Q: The target is a YhbY family RNA-binding protein from a Candidatus Woesearchaeota archaeon.

Target sequence: MQKENIDIQVGKNGITPSLIEEIKKHLRAKKDVKVKFLKSFIGDKDRREVAENLNAQLPKKGKLIGNTLMIKN

Starting antibody Fv: VH: EVQLQESGPSLVKPSQTLSLTCSVTGDSDTDDLLNWIRKFPGNKLEYMGYIDDDYDAIYNPSLESRISITRDTSKNQYYLQLNSVTTEDTATYFCARFTIDEEIFYWGQGTTLTVSS VL: QAVVTQESALTTSPGETVTLTCRSSTGAIADDYNVNWVQEKPDHLFTGLIGGTSNRVPGVPARFSGSLIGDKAALTITGAQTEDEAIYFCALLHADDSVFGGGTKLTVL

Backbone model:
Amino acid sequence: MQKENIDIQVGKNGITPSLIEEIKKHLRAKKDVKVKFLKSFIGDKDRREVAENLNAQLPKKGKLIGNTLMIKN
Amino acid sequence: EVQLQESGPSLVKPSQTLSLTCSVTGDSDTDDLLNWIRKFPGNKLEYMGYIDDDYDAIYNPSLESRISITRDTSKNQYYLQLNSVTTEDTATYFCARFTIDEEIFYWGQGTTLTVSS
Amino acid sequence: QAVVTQESALTTSPGETVTLTCRSSTGAIADDYNVNWVQEKPDHLFTGLIGGTSNRVPGVPARFSGSLIGDKAALTITGAQTEDEAIYFCALLHADDSVFGGGTKLTVL
């Protein structure tokens, strides 16, 4: 069965506990997840640090490409 | 099929700004990165930077003070500006589309730009 | 900043299997790297071959394959052909760092 690709955008509200739980839910369902850090969120933040902090809260670590964290299940 | 074509002047004088356009035709994925890469005489490649679908541009630190990458979505065009050029900026300039899902570059044809008096 | 090293030149013959390698000065190339291979032919004709370390670009012949071998990334051409004579660049994309190797000139005699 072909995996579904889930797109999640992080805007000015940032990375919330509900967003993290949504990501975890899709990963448990064997779906790949793309998390795009929008300009309104990422701004002048260190996106490597942002990605590392998010990855630390996930059961599976994603790969950062540009402003997108690619989490392949 | 997506195609990329660079255009602009072939000669620029020192201290001026080079300006190049990348025109993209055909169907394209909306989340791809549009990159600028240059090849110097002597076959050295340098990654210059990219712009994403959210208009966020990220540059090679060595160029950050001089470079600007922008886009016009209505024209499906991308622009490179490099300020205060010297003869060391003589190169063949490429735009390249990087697909996030496949992690693949699709290259333009390249345009040679010479910086000379 | 990482330095990416490739063989400067390799010679093979039609029908042979040849492997080009790509090495990082910062250590082993792990599976969290994004390794790209690109072919350059005359008149600045750049064609992407491999992305994501092993993903063949659509339309690229099946004789081209990408992999990790030991500490290095590798491009393998199984059954080289005369039209494969070209310069081959690897690029290492790790997080936001994008660095090209110096290129390998492959001669097919």

A: All the structures and binding effects discussed here are computed predictions, and none is a measurement.

Q: Numbering runs sequentially along each chain, with H: for heavy, L: for light and no prefix for the target. What do H:Asp54Glu and H:Glu103Ile do?

A: H:Asp54 hydrogen-bonds to the Lys39 backbone, while H:Glu103 forms a salt bridge with Lys63 and rests against Ile65. The candidate ranks worse than the template, meaning the best design so far, here the starting one. Its placement is uncertain, but isoleucine cannot pair with a lysine's charge, which may contribute.

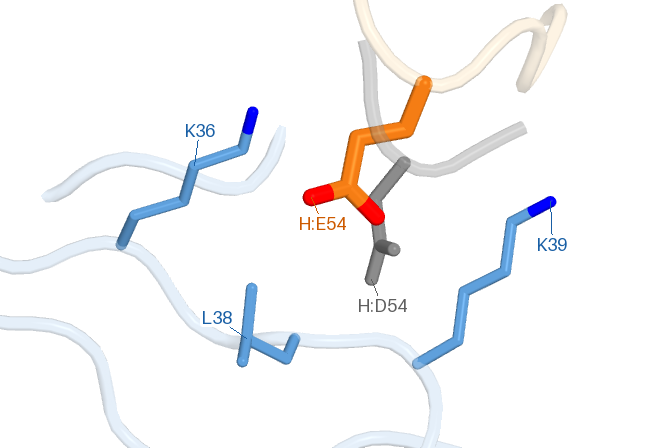
H:Asp54Glu beside Lys36, Leu38 and Lys39, with the old side chain gray, the new one orange and target residues blue. In every panel, a dashed line is a polar contact in that particular model; the text counts only contacts that most of the models share.

Q: What about H:Tyr55Asn with H:Glu103Ser?

A: H:Tyr55 has a backbone hydrogen bond to Lys39, and H:Glu103 meets Lys63 and Ile65. Predicted binding is weaker. Asparagine only brushes Lys39, and serine hardly reaches Ile65. New contacts from L:Asp31 to Lys63 and L:Ala95 to Leu64 apparently cannot make up for the lost hydrogen bond and salt bridge.

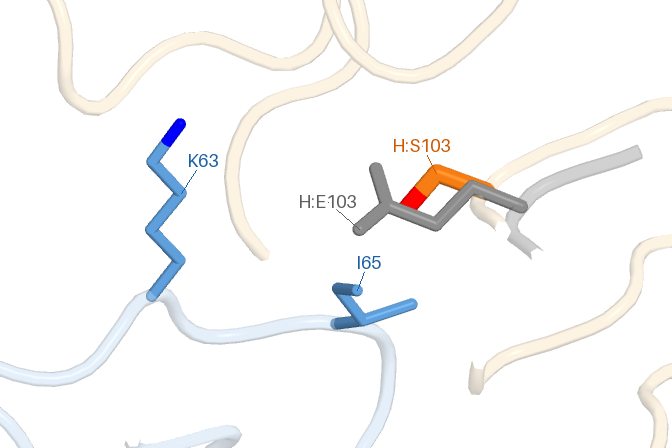
H:Glu103Ser with Lys63 and Ile65.

Q: And H:Glu103Tyr with L:Asp96Phe?

A: Both acids form salt bridges, H:Glu103 with Lys63 and L:Asp96 with Arg47 and Arg48. These replacements are expected to hurt badly. No reliable pose emerges, though exchanging two acids for uncharged rings probably suits this basic surface poorly.

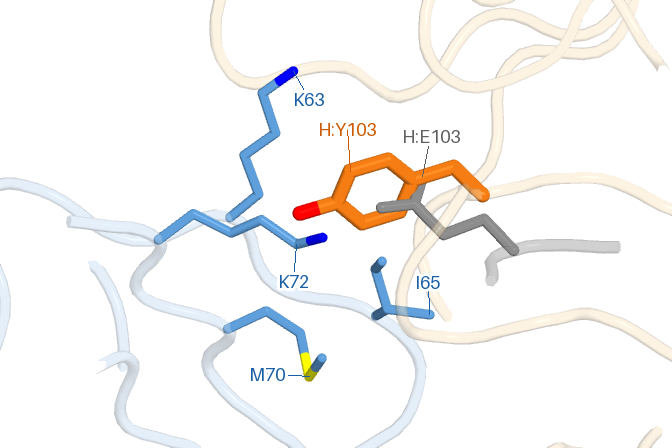
H:Glu103Tyr among Lys63, Ile65, Met70 and Lys72.

Q: How does a candidate with H:Asp56Ser, H:Ile58Leu, H:Phe98Leu and L:Ala95Asn fare?

A: In the template, H:Asp56 hydrogen-bonds to Asn67, while H:Ile58 lies against Arg47, H:Phe98 against Ile65 and L:Ala95 against Arg48. The candidate ranks better and becomes the template.

L:Asn95 stays against Arg48 and adds a backbone hydrogen bond to it, while the three new heavy-chain residues only graze the target. H:Leu33 now settles onto Ile65 and Gly66, and H:Tyr50 hydrogen-bonds to Arg47, although the salt bridges from H:Asp52 to Lys36 and L:Asp96 to Arg48 disappear. Smaller side chains may let the loops seat differently, but no single replacement can take the credit.

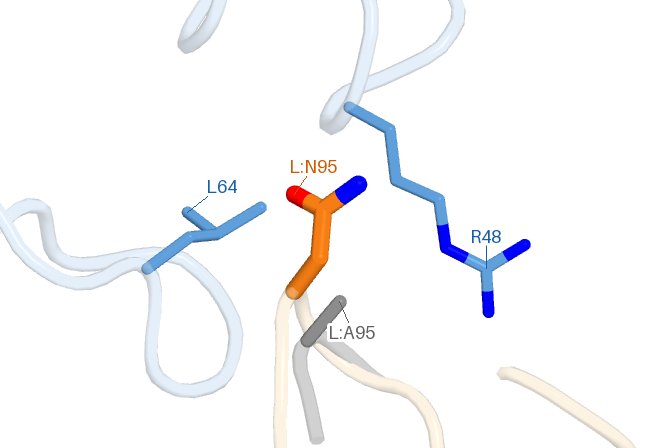
L:Ala95Asn beside Arg48 and Leu64.

Q: What follows from H:Phe105Leu and L:Asp97Glu?

A: H:Phe105 has no lasting target contact, and L:Asp97 scarcely reaches Arg48. The pair is expected to enhance affinity, and both are carried forward. L:Glu97 forms a salt bridge with Arg48, plausibly through its extra methylene, while H:Leu105 stays off the target. H:Asp52 regains Lys36, H:Tyr55 bonds to Lys39 and H:Leu58 meets Arg47, though some polar contacts with Arg47 and Asn67 go. Either replacement could be responsible.

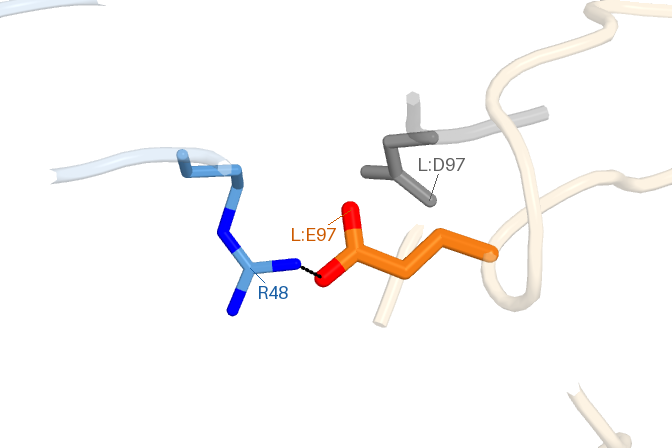
L:Asp97Glu next to Arg48.

Q: Suppose the replacements are H:Leu33Ala and H:Ile100Arg?

A: H:Leu33 covers Ile65 and Gly66, and H:Ile100 covers Ile65, Thr68 and Met70. Predicted binding is far weaker, with no dependable pose. Alanine probably leaves this largely nonpolar patch uncovered, while arginine brings it a charge that is costly to bury.

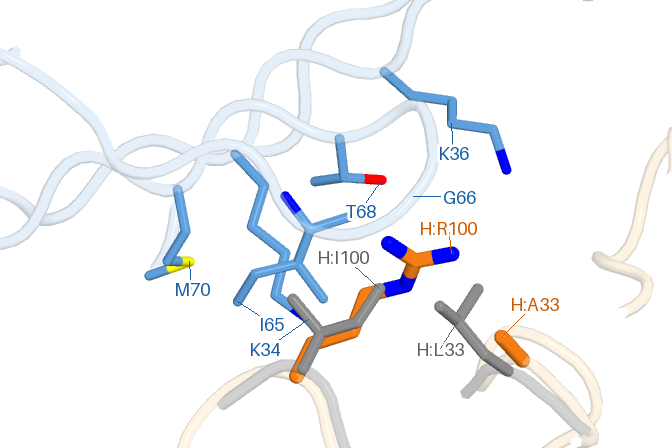
H:Ile100Arg and H:Leu33Ala, laid onto the template's pose, near Ile65, Gly66, Thr68 and Met70.

Q: What about H:Leu33Tyr with H:Leu58Trp?

A: The first leucine sits on Ile65 and Gly66, the second on Arg47. This candidate ranks far worse. H:Tyr33 keeps Gly66 and hydrogen-bonds to Thr68 and the Asn67 backbone, but leaves Ile65, and H:Trp58 only skims Arg47. H:Tyr50 also loses Gly66, H:Tyr55 loses its Lys39 bond and H:Ile100 loses Thr68. The larger rings seem to disturb more than the new hydrogen bonds repay.

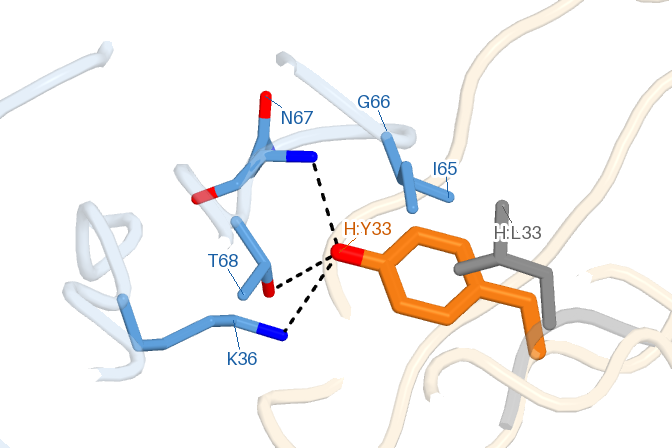
H:Leu33Tyr with Ile65, Gly66, Asn67 and Thr68.

Q: What does H:Ala57Thr do alone?

A: H:Ala57 makes no consistent target contact. Predicted binding is about the same, so the template stays. Threonine just brushes Arg47. The H:Leu58 contact with Arg47 and the L:Glu97 salt bridge with Arg48 drop out, suggesting that neither is essential.

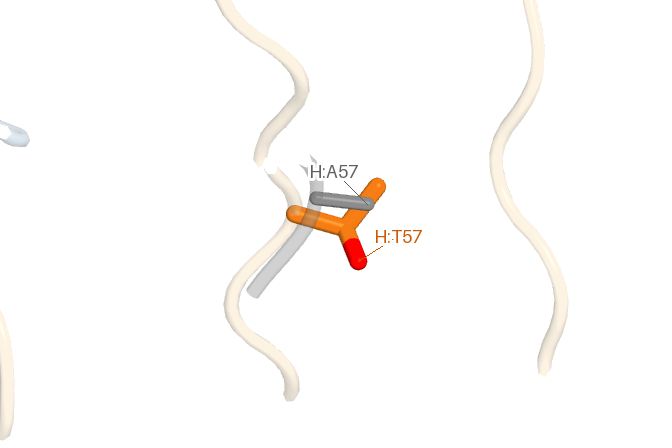
H:Ala57Thr, with no target residue near enough to draw.

Q: And H:Asp101Ile together with L:Glu97Lys?

A: H:Asp101 has a salt bridge with Lys34 and a backbone hydrogen bond to Lys72, while L:Glu97 pairs with Arg48. The combination is expected to reduce affinity. Isoleucine keeps the backbone bond and touches Met70, but both salt bridges vanish, as does the H:Tyr55 bond to Lys39. L:Lys97 puts a positive charge beside Arg48, so poorer charge matching is a likely cause.

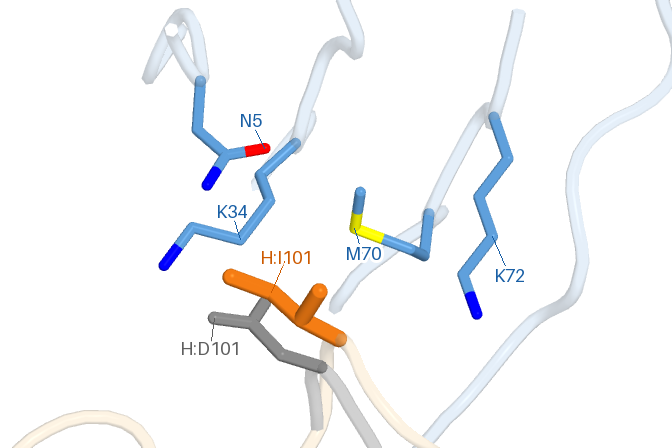
H:Asp101Ile among Asn5, Lys34, Met70 and Lys72.

Q: How do H:Leu33Gly and H:Tyr55Asp compare with the template?

A: There, H:Leu33 rests on Ile65 and Gly66, and H:Tyr55 makes its backbone bond to Lys39. The candidate ranks far worse and cannot be placed with confidence. Glycine removes the nonpolar side chain and may loosen the loop, though the loss of the tyrosine could matter too.

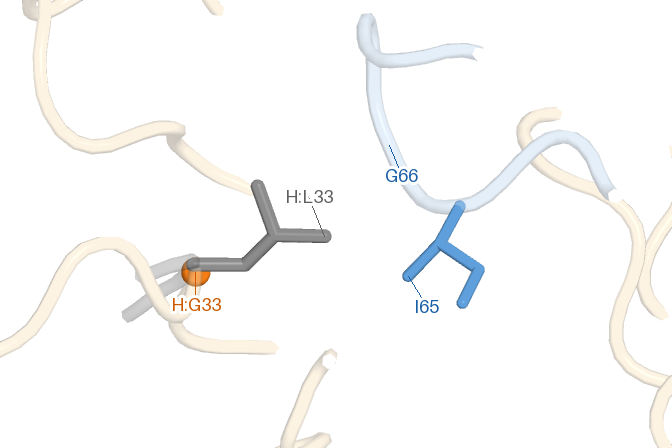
H:Leu33Gly beside Ile65 and Gly66.

Q: What happens with H:Asp52Lys, H:Asp53Glu, H:Ser56Gly and H:Asp101Trp?

A: H:Asp52 and H:Asp53 both pair with Lys36, H:Ser56 lightly touches Lys39 and Asn67, and H:Asp101 holds Lys34 and Lys72. Modelled binding is much weaker. H:Lys52 hydrogen-bonds to Asn67 but faces the like charge of Lys36, while H:Glu53 and H:Gly56 make no lasting contact. H:Trp101 spreads over the target's Asn5, Asp32, Lys34, Met70 and Lys72. That broad contact apparently cannot replace the lost salt bridges, even with H:Asp31 now reaching Lys36.

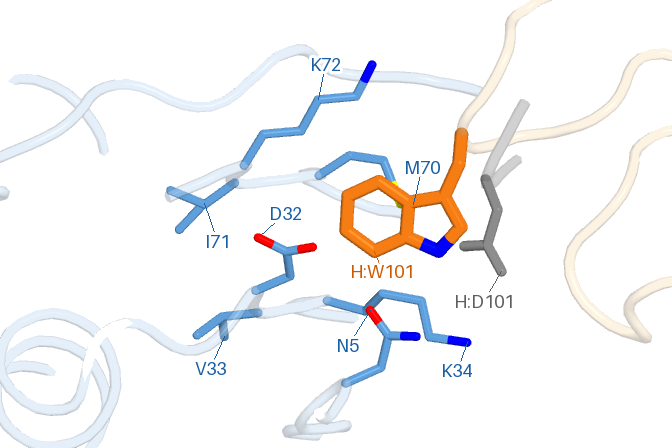
H:Asp101Trp with the target's Asn5, Asp32, Lys34, Met70 and Lys72.

Q: What about H:Leu98Met and L:Tyr33Trp?

A: H:Leu98 grazes Ile65, and L:Tyr33 has a backbone hydrogen bond to Lys63. The pair is expected to hurt greatly. Both replacements are chemically modest, and without a trustworthy pose the contacts offer no explanation.

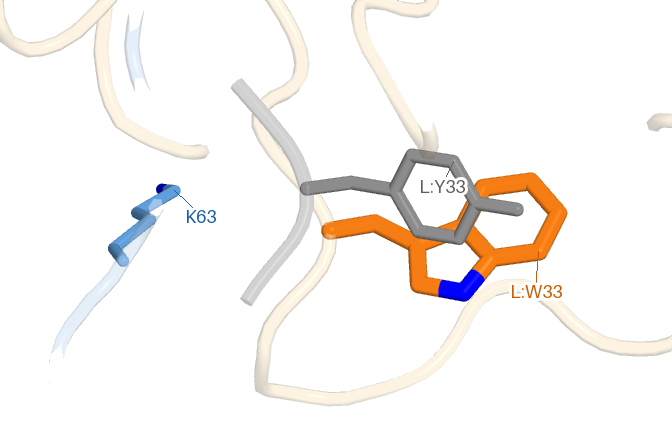
L:Tyr33Trp, laid onto the template's pose, near Lys63.

Q: How does the set H:Leu33Phe, H:Asp54Ser, H:Leu58Ile and L:Asp96Arg do?

A: H:Leu33 contacts Ile65 and Gly66, H:Asp54 bonds to the Lys39 backbone, H:Leu58 leans on Arg47, and L:Asp96 just reaches Arg48. The set ranks far worse, and its geometry is unresolved. Crowding by phenylalanine and repulsion between L:Arg96 and Arg48 are both plausible, but cannot be separated from the other changes.

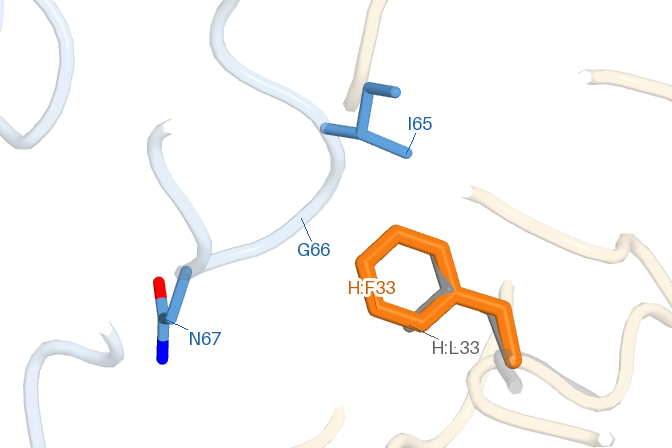
H:Leu33Phe, laid onto the template's pose, by Ile65, Gly66 and Asn67.

Q: And H:Tyr50Asp with L:Asn95His?

A: H:Tyr50 hydrogen-bonds to Arg47 and lies against Gly66, whose backbone bonds to L:Asn95 in this template. Predicted binding is weaker. H:Asp50 hardly reaches Arg47, H:His95 rests on Arg48 and Leu64, and L:Asp96 ends up near the like-charged Asp46. Losing both contacts with Gly66 may be the cost, and an added acid seems of little use if it falls short of a partner.

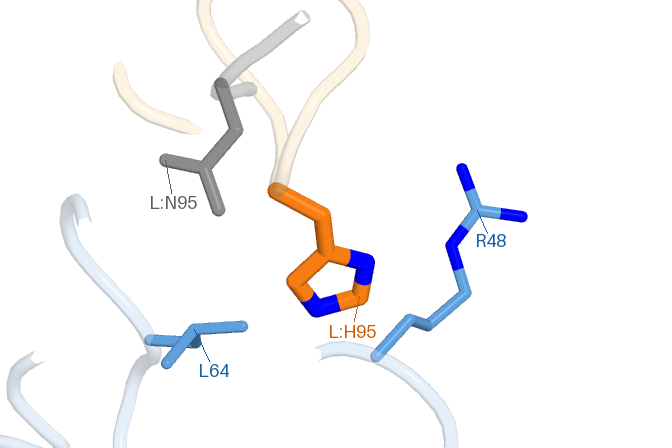
L:Asn95His near Arg48 and Leu64, with the old binder laid onto the new pose.

Q: What does L:Asp31Trp do alone?

A: L:Asp31 has only a glancing contact with Lys63. Predicted binding is stronger, and this candidate becomes the template. Tryptophan lies across Lys61, Gly62 and Lys63, although L:Tyr33 loses its backbone bond to Lys63. The broad ring probably suits the exposed glycine backbone and the lysines' hydrocarbon stems, and the acid it replaces had no salt bridge to lose.

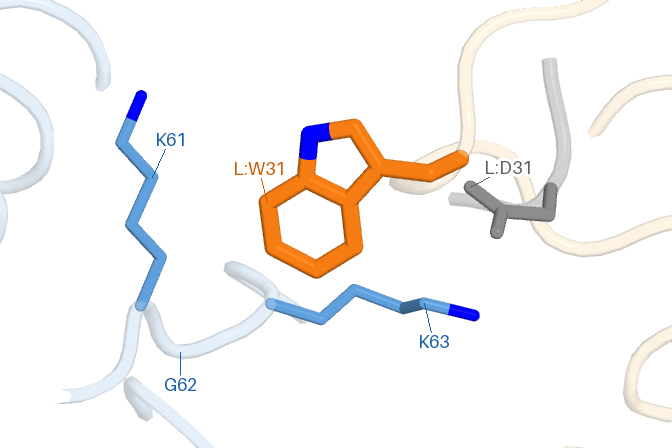
L:Asp31Trp with Lys61, Gly62 and Lys63.

Q: What does H:Ala57Thr do on this template?

A: Here the alanine faintly touches Arg47. The ranking is essentially unchanged, and the replacement is not kept. Threonine makes the same marginal contact, which fits a position at the edge of the interface.

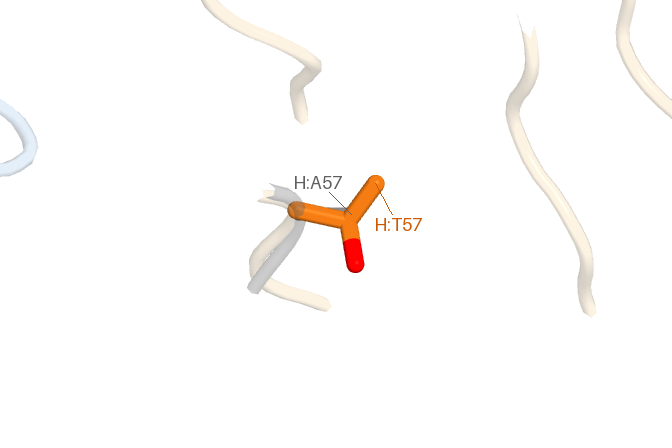
H:Ala57Thr, with no target residue close enough to show.

Q: What about H:Asp53Glu, H:Tyr55Leu, H:Leu98Ile and L:Asp32Gly?

A: H:Asp53 pairs with Lys36 and H:Tyr55 bonds to Lys39, while H:Leu98 and L:Asp32 only skim Ile65 and Lys63, respectively. Together the replacements are expected to reduce affinity sharply. No pose is convincing, so the cause is unclear. Both candidates carrying H:Glu53 rank far worse, but neither isolates it.

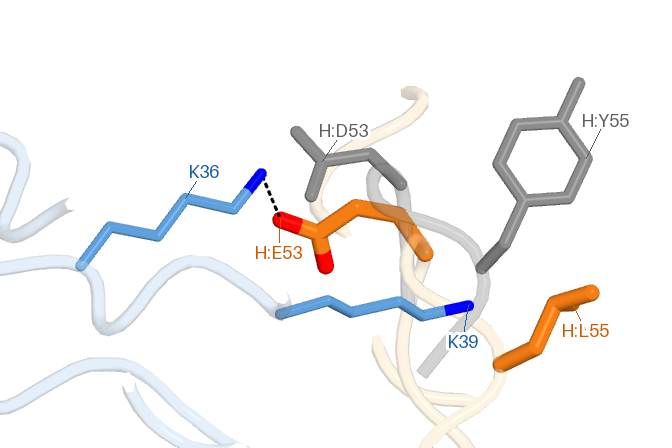
H:Asp53Glu and H:Tyr55Leu beside Lys36 and Lys39.

Q: Which design ranks best overall?

A: It carries H:Asp56Ser, H:Ile58Leu, H:Phe98Leu, H:Phe105Leu, L:Asp31Trp, L:Ala95Asn and L:Asp97Glu. It ranks far better than the start, and its interface is predicted with moderate confidence.

Its sequence: VH: EVQLQESGPSLVKPSQTLSLTCSVTGDSDTDDLLNWIRKFPGNKLEYMGYIDDDYSALYNPSLESRISITRDTSKNQYYLQLNSVTTEDTATYFCARLTIDEEILYWGQGTTLTVSS VL: QAVVTQESALTTSPGETVTLTCRSSTGAIAWDYNVNWVQEKPDHLFTGLIGGTSNRVPGVPARFSGSLIGDKAALTITGAQTEDEAIYFCALLHNDESVFGGGTKLTVL

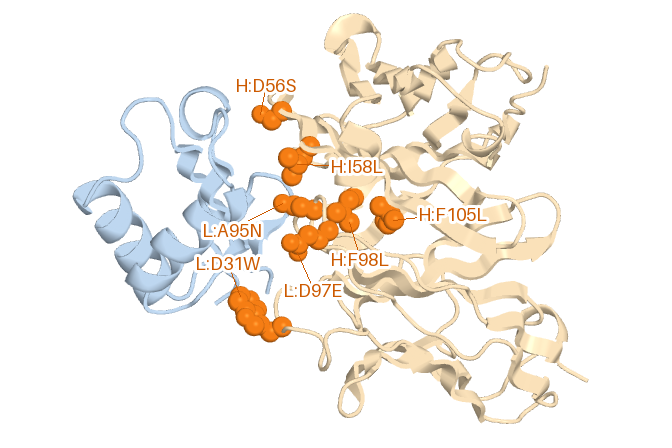
The whole final complex, with the target pale blue, the binder pale orange and side chains that differ from the start as orange spheres.

Q: What does this target want from a binder?

A: The predictions favor a nonpolar center bordered by acids. H:Leu33 and H:Ile100 cover Ile65, Gly66, Thr68 and Met70 with medium-sized aliphatic side chains. Around them, H:Asp31 and H:Asp101 pair with Lys34, H:Asp52 and H:Asp53 with Lys36, and H:Glu103 with Lys63. H:Asp54 and H:Tyr55 hydrogen-bond to Lys39, H:Tyr50 and L:Asn95 hold the Gly66 and Asn67 loop through packing and hydrogen bonds, and H:Leu58 rests on Arg47. A broad aromatic ring is favored over Lys61 to Lys63, where L:Trp31 is the only gain traced to one replacement.

The predictions disfavor removing acids that form salt bridges, putting positive charges beside the target's lysines and arginines, and either shrinking or enlarging H:Leu33. Those warnings come from combined replacements, so they are firmer as patterns than as verdicts on single residues.